The target is ornithine aminotransferase from Betaproteobacteria, possibly a single domain of it: MAGGRAAGLFGPGNHGSTFGGNPLACTAALTTLDCIEEEGLLANAERIGALIRQGFAEGLAGTSGVVDIRGHGLMIGVELDRPCGALVAQGLAAGLLINVTGDTVIRLLPPLNFSEADARELVARMLPLIKAFLAG

The starting design is a 76-residue minibinder: DKRRELLEELLEIMEEHLGVDFDDEGELRALFAEDDDYYFVTIKYKTPTNTYYGSLAYDKDDEEISAYFVFVRPKQ

The two are predicted to dock like this:
């Protein structure tokens, strides 16, 4: 694409400049798209979310500054007692892009098809980041 | 449709925050799900050096993206 800007459509060549206007990348994504709207995806996500929450509960047990660990289906929240937006940048260095909401809540959204091994790796990467942040 | 729109949003997020180049020779798969409250998108993008997992949740009532997440696994 697209020397230009993303347009509301997949911006033609006169639309390109960023990924948002790159028709080729979007076309490639669609050609390999398996639209699977399966009950199993949501059930897997709930199971994996529970594993991740348990890993955080066990790994953060006794850690000062952790207010709550909660989840609803796919979404996981880890609330800290202080603003923690810095964890977004620190997470990127560990190969994670996360959200922080309300200044103090780490928000995770594990992929629909995450495996148990993936879930354990996520916890293993996040625990040191959270503990280091709270220690400093 | 909405699924295509949200897929595009997730790809833009990954490019913006992580510099992922979807023009490269990578294999991309997308999965969609929906419950009463949200649309969900997951992608898996395999390149020679990394596998990228991305996910996004769109809140139907608030009409906005409520969460996104990326997990990067280096290739062995």
């Amino acid at each position: 694409m697209a020397g230009g800007r993303a347009a509301g459509l997949f911006g033609p060549g006169n639309h390109g400049s960023t990924f948002g206007g790159n028709p080729l990348a979007c076309t490639a994504a669609l050609t390999t798209l398996d639209c699977i709207e399966e009950e199993g995806l949501l059930a897997n996500a709930e199971r994996i979310g529970a594993l991740i929450r348990q890993g955080f509960a066990e790994g953060l047990a006794g850690t000062s500054g952790v207010v709550d660990i909660r989840g609803h289906g796919l979404m996981i929240g880890v609330e800290l007692d202080r603003p923690c937006g810095a964890l977004v940048a620190q997470g990127l260095a560990a190969g994670l892009l996360i959200n922080v909401t309300g200044d103090t809540v780490i928000r995770l959204l594990p992929p629909l098809n995450f495996s148990e091994a993936d879930a354990r790796e996520l916890v293993a990467r996040m625990l040191p980041l959270i503990k280091a942040f709270l220690a400093g | 449709d909405k699924r295509r729109e949200l897929l595009e949003e997730l790809l833009e997020i990954m490019e913006e925050h992580l510099g992922v180049d979807f023009d490269d020779e990578g294999e991309l798969r997308a999965l969609f799900a929906e419950d009463d409250d949200y649309y969900f998108v997951t992608i898996k993008y395999k390149t020679p050096t990394n596998t990228y997992y991305g996910s996004l949740a769109y809140d139907k009532d608030d009409e906005e993206i409520s969460a996104y997440f990326v997990f990067v696994r280096p290739k062995q």

The site is largely hydrophobic. Target residues G95 to N99 run alongside the binder's fourth strand, while the target's L42, L74, M75 and L109 to L112 meet the face of the binder's sheet. The binder's first helix reaches toward the target's F10 and E37.

All structures and binding outcomes here are computed, not measured. Each candidate carries one or more replacements in the binder and is compared with the baseline, the best design up to that point.

Under L28->P, the interface is predicted to become neither stronger nor weaker. Leucine and proline alike only graze the target's T32 from the binder's first strand, so there is probably little to lose. The baseline stays.

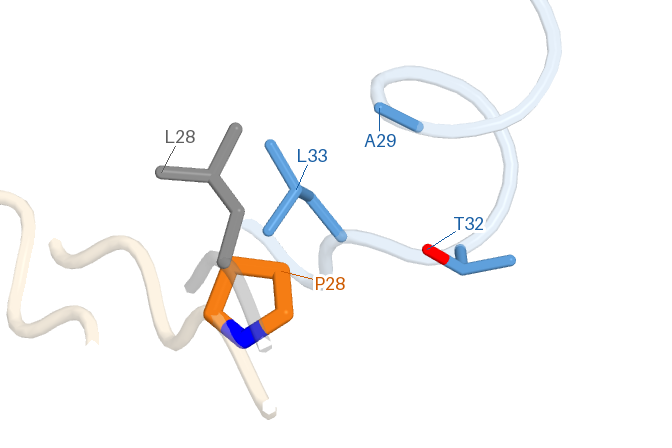
L28->P near the target's A29, T32 and L33, with the old side chain gray, the new one orange and target residues blue. Dashes in these pictures mark polar contacts in a single prediction; the description keeps to bonds found in a majority of the models.

As a result of V72->I, predicted affinity holds. Although the pose shifts, both residues pack against the target's G95 and form backbone hydrogen bonds with G95 and R125. Such bonds need no particular side chain, which may explain the tolerance. Valine stays for now.

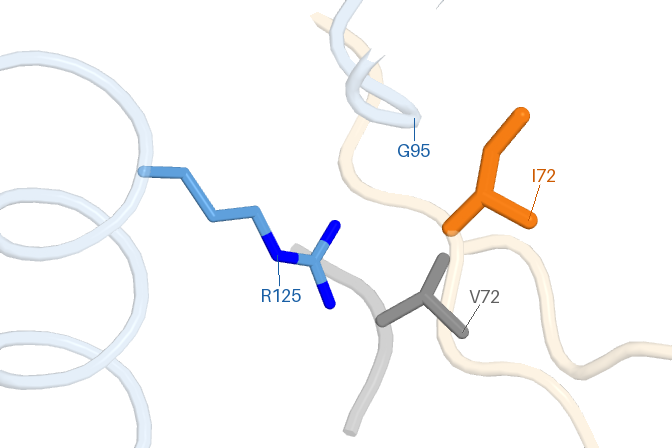
V72->I with the target's G95 and R125.

From what the model says, E8->V + D23->T + Y68->N + F71->R likely diminishes binding greatly. No reliable pose emerges, so only the old contacts can guide us. The binder's E8 and D23 have little contact, but Y68 lies against the target's L97 and N99, and F71 against its L96, F114, E121 and R125. Making both aromatics polar is a plausible cause, though no single replacement can be blamed.

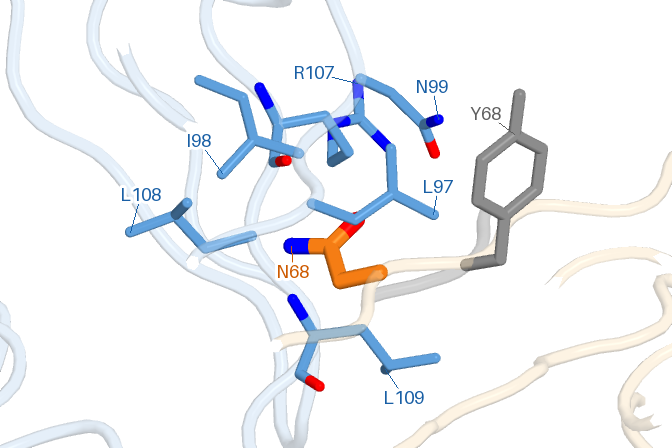
Y68->N, laid onto the earlier design's pose, with the target's L97 to N99 and R107 to L109.

Under A57->E, the modelled interface becomes much weaker. Alanine, in the third strand, packs against the target's L109, whereas glutamate only brushes L109 and M75. The pose shifts, and the binder's A33 loses the target's L42 and L112. This greasy spot seems unable to accommodate a longer, charged side chain.

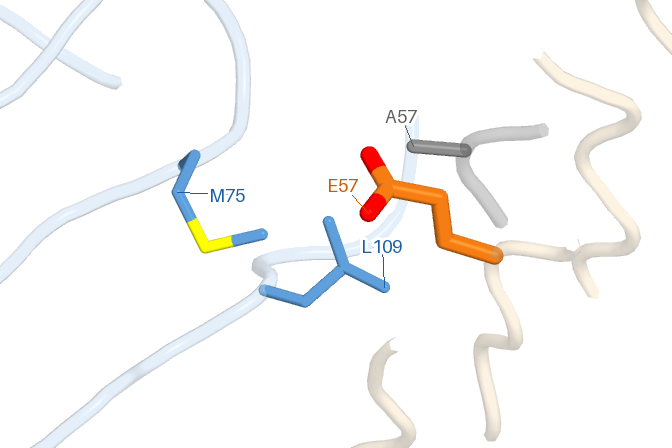
A57->E with the target's M75 and L109.

As a result of E8->W, computed affinity is about the same. Glutamate scarcely reaches the target from the helix, while tryptophan packs against its F10, C26 and L30. These added contacts bring no evident gain, and the baseline stays.

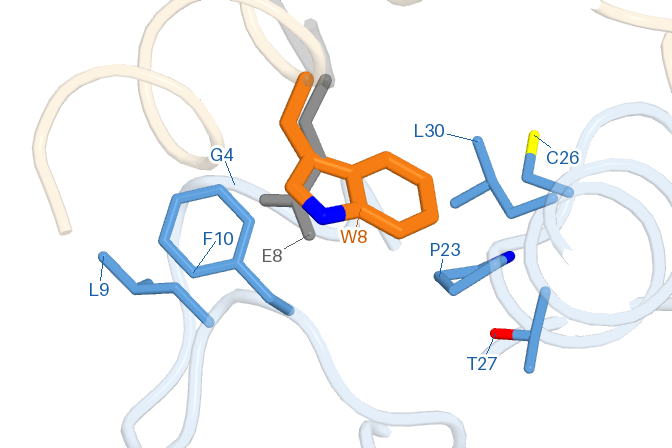
E8->W among target residues including F10, C26 and L30.

From what the model says, F40->Y likely enhances binding. The ring, in the second strand, keeps its packing against the target's L42, L74, L109 and L112, and the new hydroxyl allows a hydrogen bond to the backbone of L74. The binder's Y38 also gains a hydrogen bond to the target's H72. The benefit probably comes from adding a satisfied polar group without sacrificing hydrophobic contact. This candidate becomes the baseline.

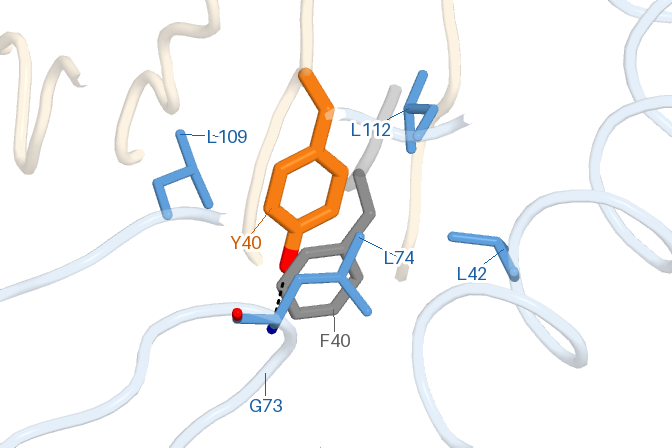
F40->Y with the target's L42, G73, L74, L109 and L112.

Under E8->L + D62->L + F71->M + V72->I, the interface is predicted to become stronger. The binder's L8 hardly touches the target, position 62 has no lasting contact, and I72 repeats what valine does. M71 keeps the phenylalanine's partners and adds the target's D118 and L122, perhaps because a flexible chain fits this pocket more closely. That is a tempting explanation, but it is not tested alone. All four replacements pass into the baseline.

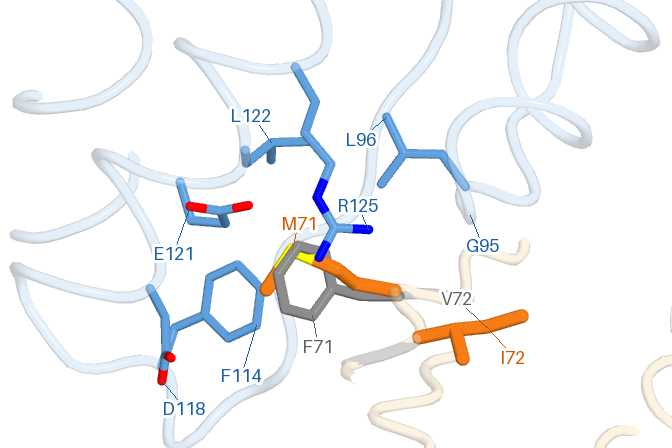
F71->M and V72->I, with the old binder laid onto the new pose, among target residues including G95, L96, F114, D118, L122 and R125.

As a result of E9->W, expected affinity holds. Neither side chain makes a lasting contact from this helix position, so the large ring apparently has nothing to work on. It is not kept.

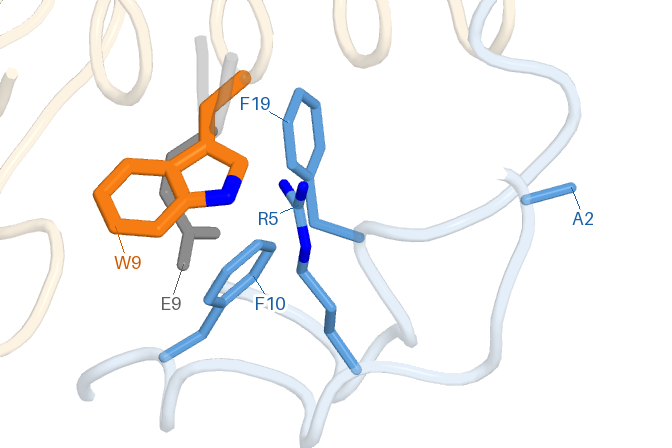
E9->W with the target's A2, R5, F10 and F19.

From what the model says, V70->W likely diminishes binding sharply. Tryptophan keeps valine's packing and backbone hydrogen bond with the target's L97, and also reaches L92, G95 and L96. However, the binder's L18 loses the target's L97, M71 loses D118, and I72 no longer packs against G95. The bulky ring seems to gain its contacts at the expense of its neighbors, despite some new packing by the binder's Y53.

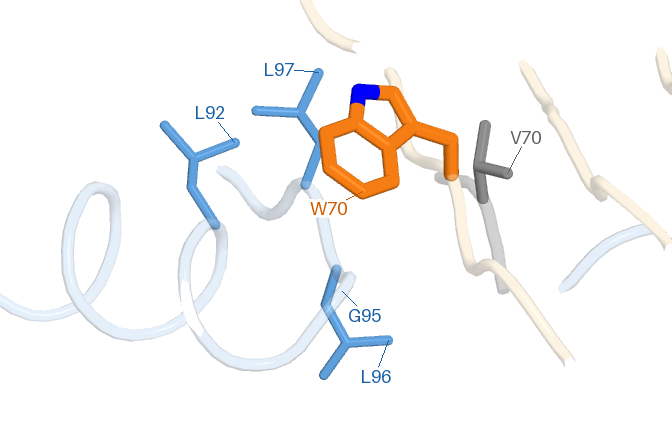
V70->W with the target's L92, G95, L96 and L97.

Under D23->N + E25->P + Y40->F + F69->M, the modelled interface becomes weaker. The loop positions 23 and 25 have little or no contact either way. F40 gives up the hydrogen bond to the target's L74 and the packing on L42, while M69 loses the target's L96, I98 and P111. Removing the hydroxyl undoes an earlier gain and probably contributes, so the share due to methionine is uncertain.

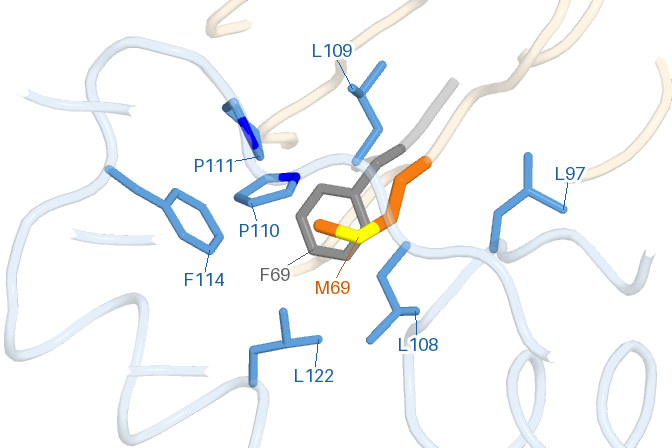
F69->M with target residues including L108, L109, P111, F114 and L122.

As a result of R4->L + L31->F + T42->S + S66->E, predicted affinity is little changed. The pose shifts, and position 4 lets go of the target's F10 and L30. F31 trades the target's I36 for L112, S42 keeps threonine's contacts with P111 and L112, and E66 replaces a backbone hydrogen bond to R107 with a salt bridge. Gains and losses may cancel, and none of the four is carried forward.

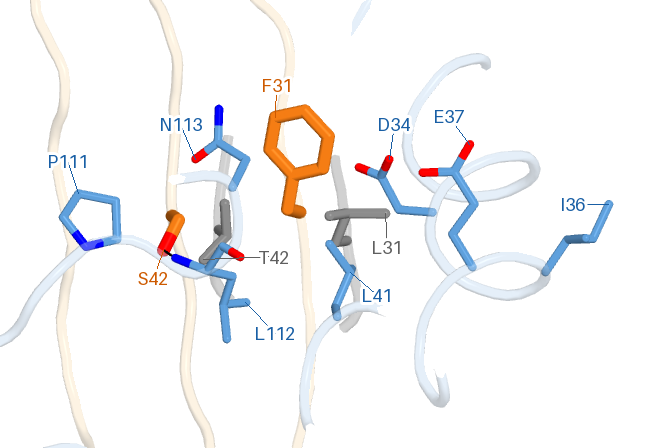
L31->F and T42->S with target residues including I36, L41, P111, L112 and N113.

From what the model says, L28->Y likely has no effect on binding. Leucine skims the target's A29 and tyrosine its L30. As with proline earlier, the position appears too peripheral to matter, and leucine stays.

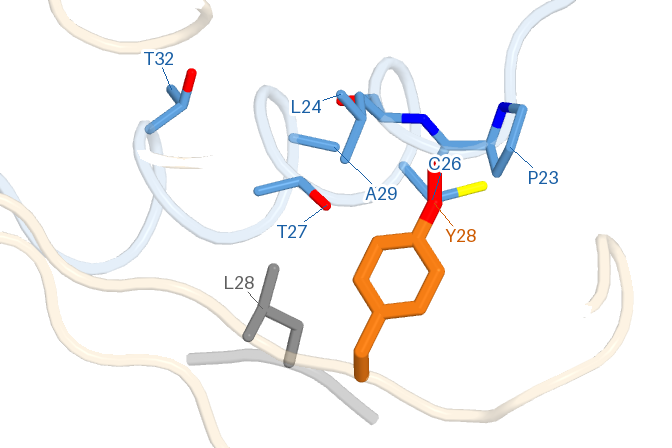
L28->Y near target residues including C26, A29 and T32.

Under L8->I, the computed interface is neither stronger nor weaker. Faint contact with the target's L9 and F19 disappears, as does the salt bridge from the binder's R3 to the target's E37. Neither seems essential, and the baseline is unchanged.

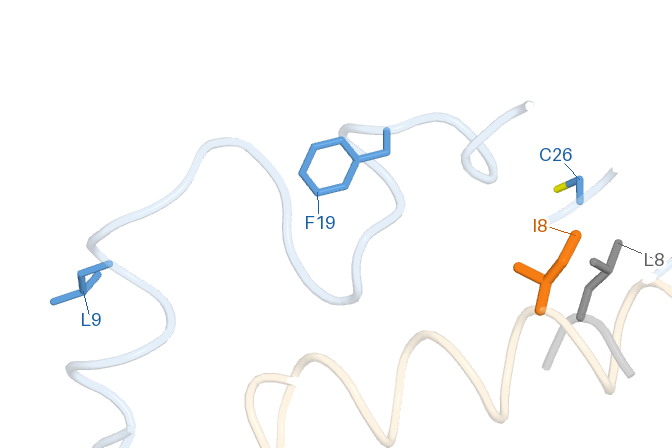
L8->I with the target's L9, F19 and C26.

As a result of L31->I + E34->Q + Y40->R + G54->D, predicted affinity decreases. I31 loses the target's L41, while positions 34 and 54 have marginal contact at most. R40 still reaches the target's L109 and L112 but loses L42, L74 and the hydrogen bond, and the binder's A33 loses its packing too. A charge among these leucines is the likeliest cause, although it is not isolated.

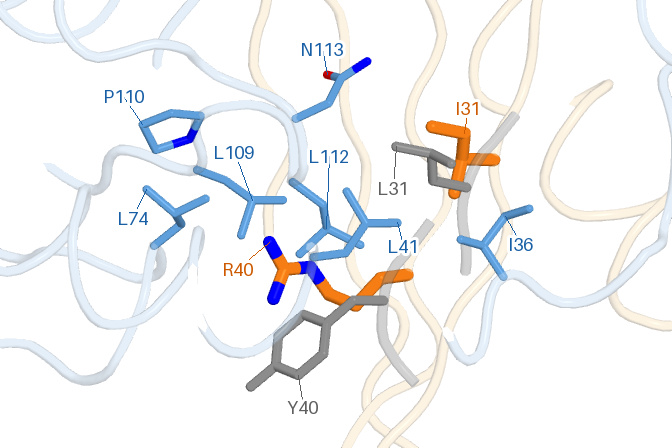
Y40->R and L31->I with target residues including I36, L41, L74, L109 and L112.

From what the model says, L7->R likely leaves binding as it is. The pose shifts, and a glancing contact with the target's L33 gives way to one with L24. Charge is probably tolerated because this helix position is hardly involved. Leucine stays.

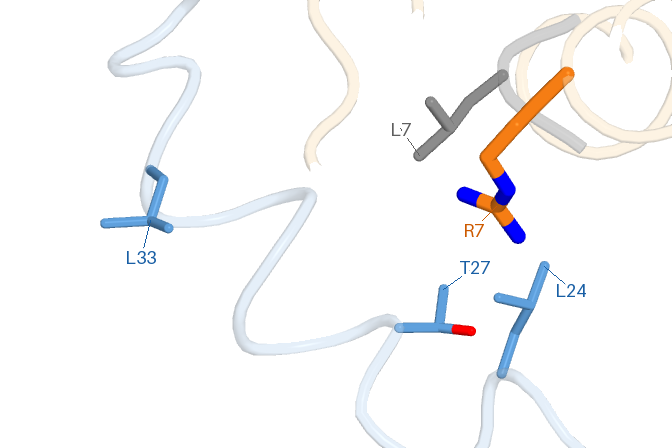
L7->R with the target's L24, T27 and L33.

Under E9->K, the interface is expected to stay about as strong. Lysine, like glutamate and tryptophan, forms no lasting contact, which probably explains why reversing the charge makes no difference.

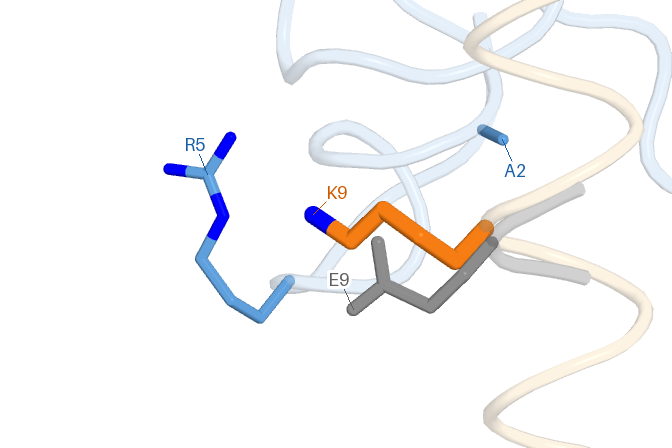
E9->K with the target's A2 and R5.

The best design overall carries E8->L + F40->Y + D62->L + F71->M + V72->I. It has a confidently modelled interface and is predicted to bind far better than the start: DKRRELLLELLEIMEEHLGVDFDDEGELRALFAEDDDYYYVTIKYKTPTNTYYGSLAYDKDLEEISAYFVMIRPKQ

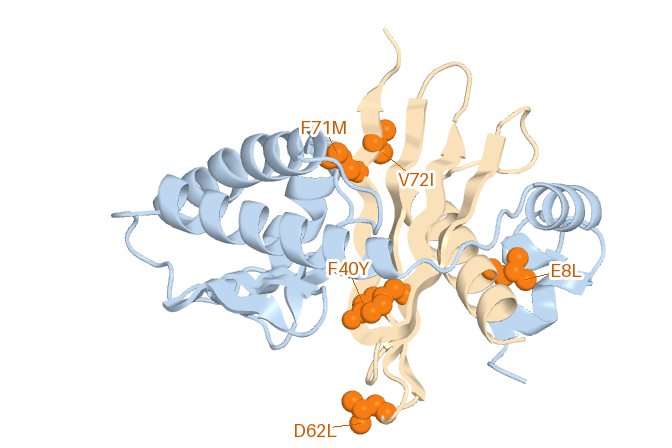
The whole final complex, with the target pale blue, the binder pale orange and side chains that differ from the start as orange spheres.

For this target, the predictions favor a binder whose fourth strand forms backbone hydrogen bonds with the target's G95, L97 and N99 and presents well-fitted, largely hydrophobic side chains. That means tyrosine at binder position 68, phenylalanine at 69, a compact valine at 70, and valine or isoleucine at 72. Position 71 takes phenylalanine or methionine, with methionine possibly better. On the sheet face, the best-supported choice is tyrosine at 40, which packs among the target's leucines and bonds to the backbone of L74, along with a small, nonpolar alanine at 57.

The predictions disfavor glutamate at binder position 57 and tryptophan at 70 and, less certainly, arginine at 40, methionine at 69, and polar replacements at 68 and 71. Binder positions 7, 8, 9 and 28 tolerate varied side chains but show no clear gain of their own, so the fit of the sheet appears to matter most.